# Side-chain changes in a minibinder for an N-acetyltransferase domain

The target surface covered here is a patchwork of helices, strands and loops, where aromatic and other nonpolar side chains lie among basic and acidic ones. It belongs to an N-acetyltransferase domain-containing protein from Pseudomonadota.

Target sequence: MQIRQINASSTLSIRHQVLWPNKPIEFCKVDEDELGVHFGAFKNEQLVCVASVFITASNARLRKFATLPQEQGKGIGSAMIRHIIEYLTQRNIDVFWCDARESAIDFYHKFDMHTEGERFYKSEVAYFKMILSVPKAQR

Starting minibinder, 65 residues: NNDNEPLTREEEELIEELSRKYGMSLRLVRSIVRALLRLGMSFDEIREFMKDYKKYQDDDEPPSF

Every structure below, and every rise, fall or tie in affinity, is computed rather than measured. The starting design has no reliable placement on the target, and each step modifies the best design so far.

## Step 1: phenylalanine 49 to tryptophan, proline 62 to tyrosine

What do larger rings do in the binder's third helix and the tail loop that follows it?

Result: Predicted affinity is lower, so the starting design stays. Neither version docks reliably, leaving no contacts to explain the difference.

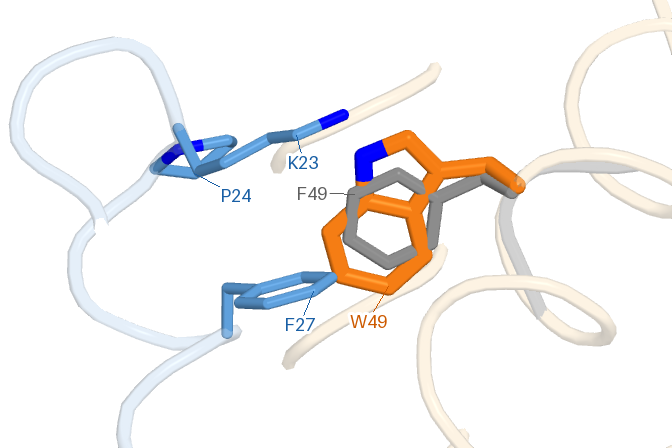
Phenylalanine 49 to tryptophan, with the old binder overlaid on the new pose: old side chain gray, new one orange, and target Lys23, Pro24 and Phe27 blue. Dashes in these pictures mark polar contacts in a single prediction; the text goes by what most predictions agree on, which may be fewer bonds.

## Step 2: aspartate 59 to phenylalanine

How does a ring compare with an acid in the tail?

Result: Predicted affinity is much higher, and the change is kept. The binder now takes a defined position, with the Phe59 backbone hydrogen bonding to target Arg63 and Lys64 and its ring resting against target Lys122 and Ser123. The lysine's long hydrocarbon stem plausibly offers the ring a nonpolar surface.

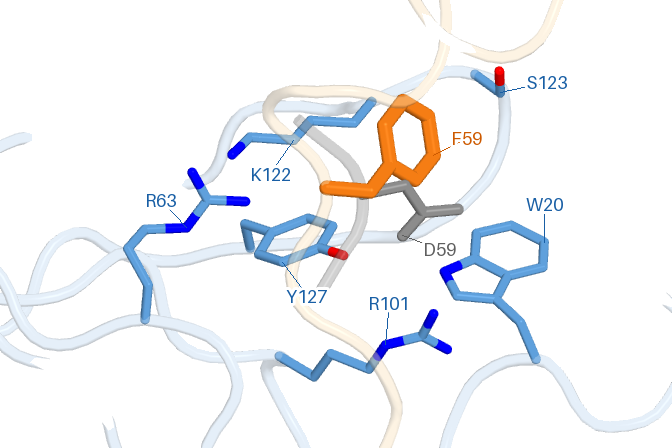
Aspartate 59 to phenylalanine, with target Arg63, Lys122 and Ser123.

## Step 3: phenylalanine 59 to leucine

Can another hydrophobic residue fill this place?

Result: Leucine gives much lower predicted affinity, so Phe59 stays. The defined placement beside target Lys122 and Ser123 is lost. With aspartate and leucine both trailing phenylalanine, the ring's size or flatness seems to matter beyond greasiness alone.

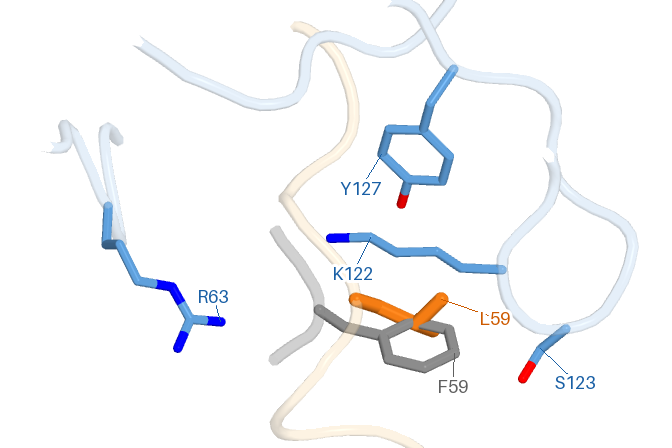
Phenylalanine 59 to leucine, with target Arg63, Lys122 and Ser123.

## Step 4: leucine 39 to aspartate, aspartate 60 to tyrosine

What if the second helix gains an acid and the tail gives one up?

Result: Predicted affinity is much lower, and both changes are dropped. Binder Leu39 ordinarily touches target Pro24, while binder Asp60 forms salt bridges with target Arg61 and Arg63. The variant cannot be placed reliably, and either loss could be responsible.

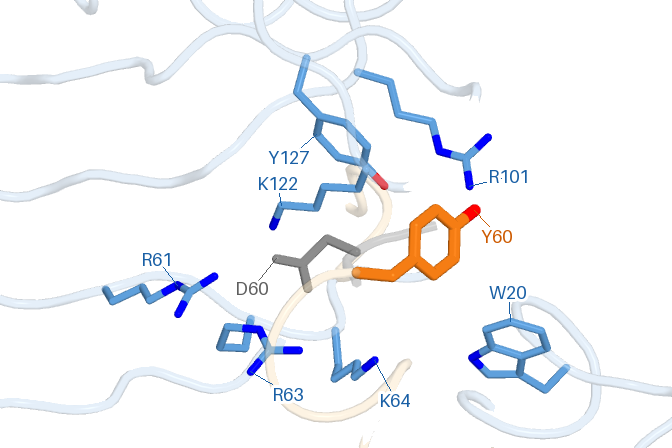
Aspartate 60 to tyrosine, overlaid on the earlier pose, with target Arg61, Arg63 and Lys64.

## Step 5: tyrosine 56 to histidine, glutamate 61 to aspartate

How do a smaller ring in the third helix and a shorter acid in the tail fare?

Result: The pair has much lower predicted affinity and is set aside. Binder Tyr56 touches target Trp20 and Phe27, whereas histidine reaches only the latter. Binder Glu61 lies against target Leu19 and Trp20 and forms a salt bridge with target Arg101; aspartate makes just a backbone hydrogen bond to that arginine. Shorter reach at either position may explain the drop.

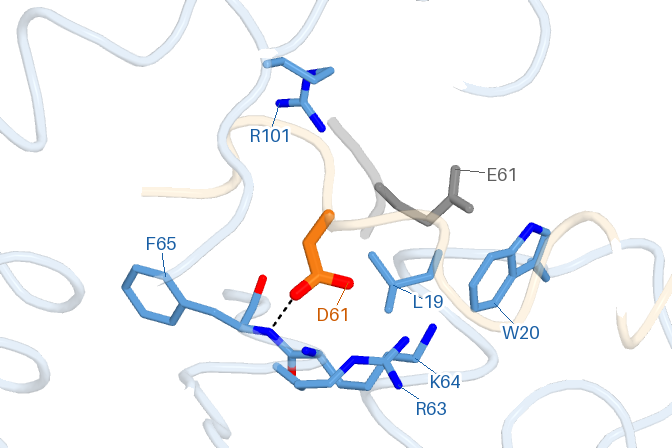
Glutamate 61 to aspartate, with target Leu19, Trp20 and Arg101.

## Step 6: phenylalanine 65 to tyrosine

Does a hydroxyl on the binder's terminal residue matter?

Result: Predicted affinity is essentially unchanged, and phenylalanine stays. Tyrosine retains the backbone hydrogen bond to target Gly73 and the contact with target Phe107. It loses contact with target Phe65 and Ala104, apparently at little net cost.

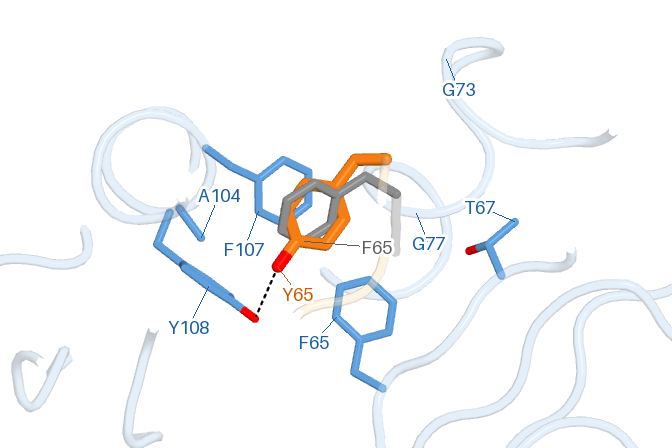
Binder phenylalanine 65 to tyrosine, with target Phe65, Gly73, Ala104 and Phe107.

## Step 7: aspartate 60 to leucine

What does a nonpolar side chain of similar shape do here?

Result: Predicted affinity is far lower, so Asp60 remains. Besides its salt bridges, the aspartate hydrogen bonds to the backbone of target Lys64. Leucine's side chain can do neither, which may be why this variant finds no dependable position.

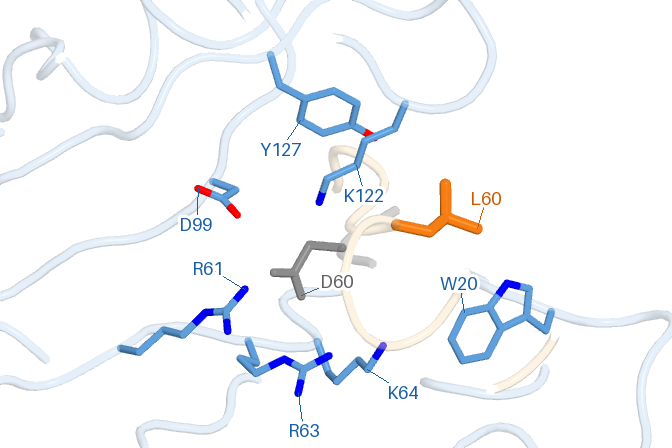
Aspartate 60 to leucine, with target Arg61, Arg63 and Lys64.

## Step 8: glutamate 61 to glutamine

What if this tail residue keeps its length but becomes neutral?

Result: Glutamine has lower predicted affinity and is not kept. The salt bridge to target Arg101 gives way to a backbone hydrogen bond, and the residue now touches target Phe65 and hydrogen bonds to target Tyr108. Binder Gln57 also loses contact with target Val30 and Asp31. The new interactions seem not to repay these losses.

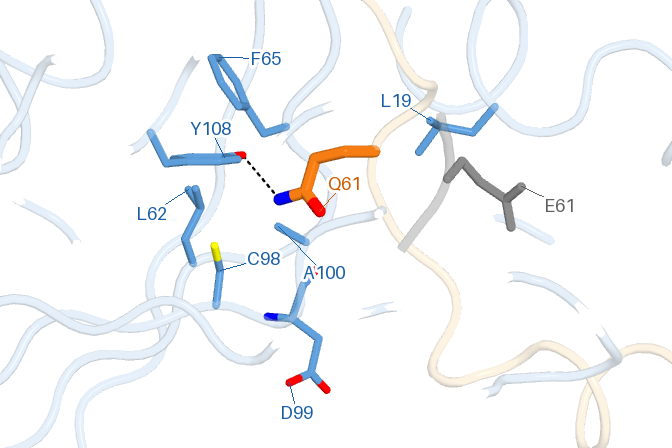
Glutamate 61 to glutamine, with target Leu19, Phe65 and Tyr108.

## Step 9: aspartate 60 to tyrosine

How does this tyrosine behave with binder Leu39 left in place?

Result: Predicted affinity is much lower, and the change is discarded. Docking becomes uncertain, so tyrosine alone can produce a drop like that of step 4. Like leucine, it lacks the negative charge that the target's arginines appear to favor.

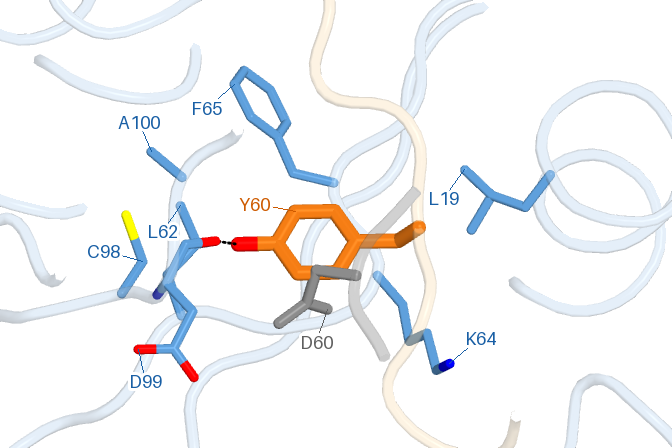
Aspartate 60 to tyrosine, with target Leu19, Lys64 and Asp99.

## Step 10: tyrosine 53 to methionine, glutamine 57 to tyrosine

What comes of moving a tyrosine from the third helix into the tail?

Result: Much lower predicted affinity follows, and neither change is kept. Binder Tyr53 normally meets target Phe27 and hydrogen bonds to target Lys29 and Asp31, whose backbones also bond to binder Gln57. Methionine lacks the hydroxyl, and tyrosine is bulkier than glutamine, but without a trustworthy placement the cause stays open.

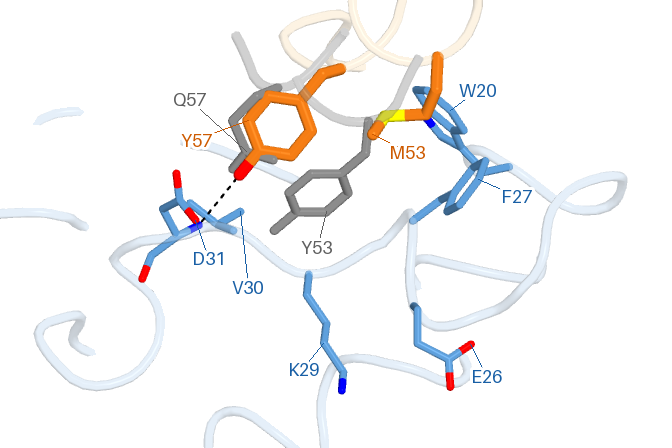
Tyrosine 53 to methionine and glutamine 57 to tyrosine, with target Phe27, Lys29 and Asp31.

## Step 11: alanine 35 to glycine

What does removing a methyl group from the second helix do?

Result: Predicted affinity is higher, and Gly35 is carried forward. Alanine sits against target Glu26, which glycine only grazes. Binder Ser25 gains hydrogen bonding to target Asp31 as binder Tyr53 and Lys54 lose their links to it, and binder Arg27 meets target Glu34. Glycine usually destabilizes helices, but here it may let this one settle differently against the target.

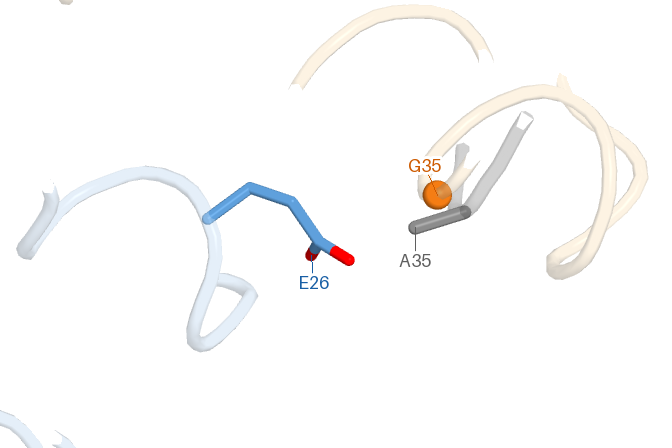
Alanine 35 to glycine, with target Glu26.

## Step 12: serine 64 to methionine

How does a longer, nonpolar residue suit the tail's tip?

Result: Predicted affinity holds about level, and the change is not adopted. Serine touches target Ala66, Thr67 and Gln72, with backbone hydrogen bonding to the threonine. Methionine keeps only the glutamine contact, suggesting that the others contribute little.

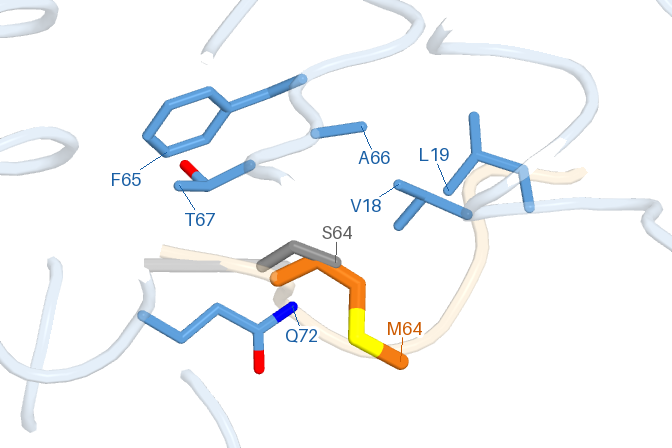
Serine 64 to methionine, with target Ala66, Thr67 and Gln72.

## Step 13: serine 64 to arginine, phenylalanine 65 to arginine

What if the tail ends in two basic residues?

Result: The pair gives higher predicted affinity and joins the best design so far. The tip's old contacts, including those with target Thr67 and Phe107, disappear, and neither arginine finds a lasting partner. Meanwhile, the backbone of binder Asp60 switches its hydrogen bonds from target Arg101 and Tyr127 to target Trp20 and Lys64. Releasing the tip may let the tail reseat, though the contacts give no clear explanation and neither change can be credited alone.

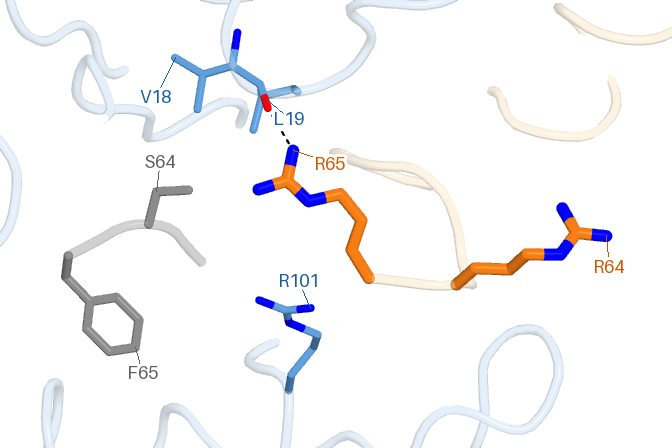
Serine 64 and phenylalanine 65 to arginine, with the old binder overlaid on the new pose beside target Val18, Leu19 and Arg101.

## Step 14: aspartate 60 to glycine

How does the rearranged tail respond to having no side chain here?

Result: Predicted affinity is much lower, so Asp60 stays. Its salt bridges, now with target Arg63 and Lys64, vanish, and glycine merely brushes target Tyr127. Binder Asp58 picks up a salt bridge to target Arg63, apparently a poor substitute.

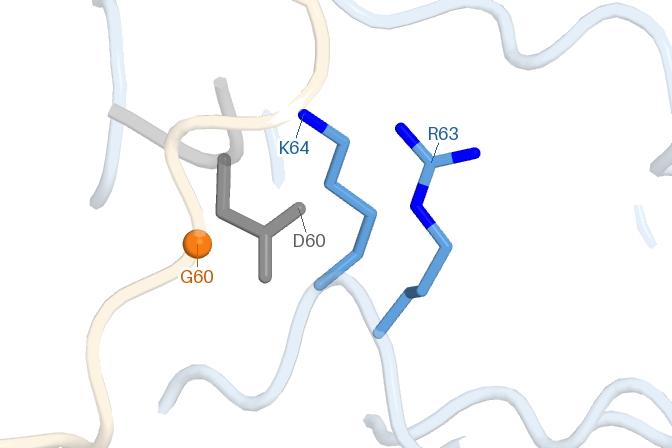
Aspartate 60 to glycine, with target Arg63 and Lys64.

## Step 15: isoleucine 32 to aspartate

What does an acid do on the second helix's contact face?

Result: The variant is far lower in predicted affinity and is dropped. Binder Ile32 rests against target Glu26, whereas the aspartate version has no reliable placement. Replacing a nonpolar contact with two neighboring negative charges is a likely cause.

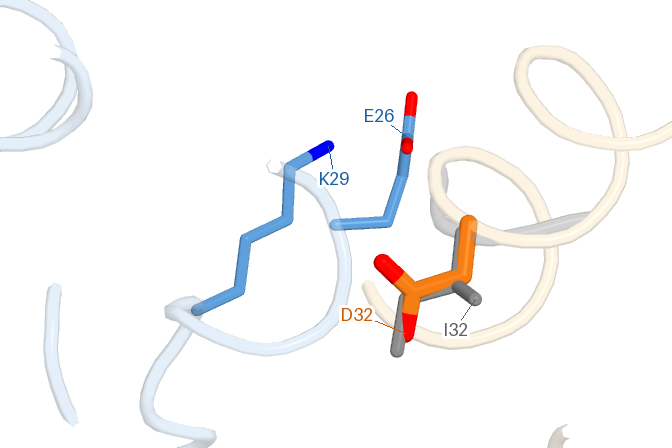
Isoleucine 32 to aspartate, overlaid on the earlier pose, with target Glu26 and Lys29.

## Step 16: proline 63 to valine

What happens when the tail's backbone gains some freedom?

Result: Predicted affinity is lower, and proline is retained. It contacts target Ser123, while valine has no consistent partner. Binder Asp60 also loses its backbone hydrogen bonds to target Trp20 and Lys64, and the tip returns to target Gln72 and Gly73. Proline's rigidity may help hold the arrangement seen in step 13.

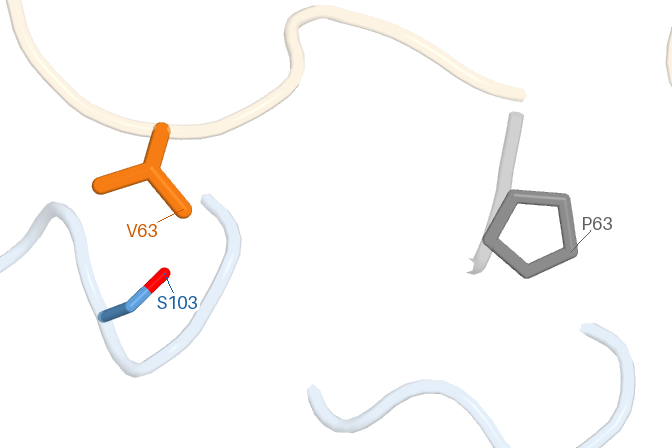
Proline 63 to valine, with the old binder overlaid on the new pose beside target Ser103.

## Step 17: phenylalanine 49 to isoleucine, glutamate 61 to aspartate

How does a branched residue in the third helix combine with a shorter tail acid?

Result: Predicted affinity is much lower, and both changes are left behind. Binder Phe49 normally lies across target Pro24, Glu26 and Phe27, and binder Glu61 pairs with target Arg101; the variant does not dock convincingly. Asp61 also features in step 5, but is never tested alone, so its share is uncertain.

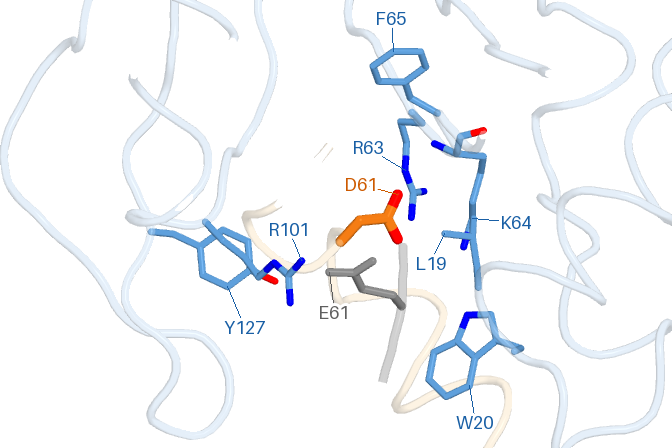
Glutamate 61 to aspartate, overlaid on the earlier pose, with target Leu19, Trp20 and Arg101.

## The resulting design

The best design overall comes from step 13. It carries alanine 35 to glycine, aspartate 59 to phenylalanine, serine 64 to arginine and phenylalanine 65 to arginine, and its predicted affinity is much higher than the starting design's.

Final sequence: NNDNEPLTREEEELIEELSRKYGMSLRLVRSIVRGLLRLGMSFDEIREFMKDYKKYQDFDEPPRR

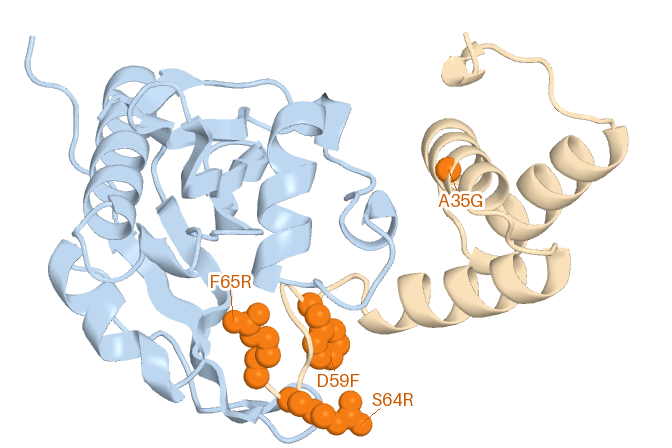
The whole final complex, with the target pale blue, the binder pale orange and side chains that differ from the start as orange spheres.

## What this target wants from a binder

The predictions favor a tail that lays a ring and acids across the target's basic patch. That means phenylalanine at 59 against target Lys122 and Ser123, aspartate at 60 beside target Arg63 and Lys64, and glutamate at 61 reaching target Arg101, followed by proline at 63. Contacts at the tip seem dispensable, since arginines at 64 and 65 are favored together without them.

In the helices, the predictions favor nonpolar isoleucine at 32 and tiny glycine at 35, both near target Glu26. Binder Phe49, Tyr53 and Tyr56 gather around target Phe27 and appear worth keeping, although they are only changed in pairs.

The choices to avoid, by these predictions, are an acid at 32, leucine or aspartate at 59, valine at 63, and removing the negative charge at 61 or, above all, at 60.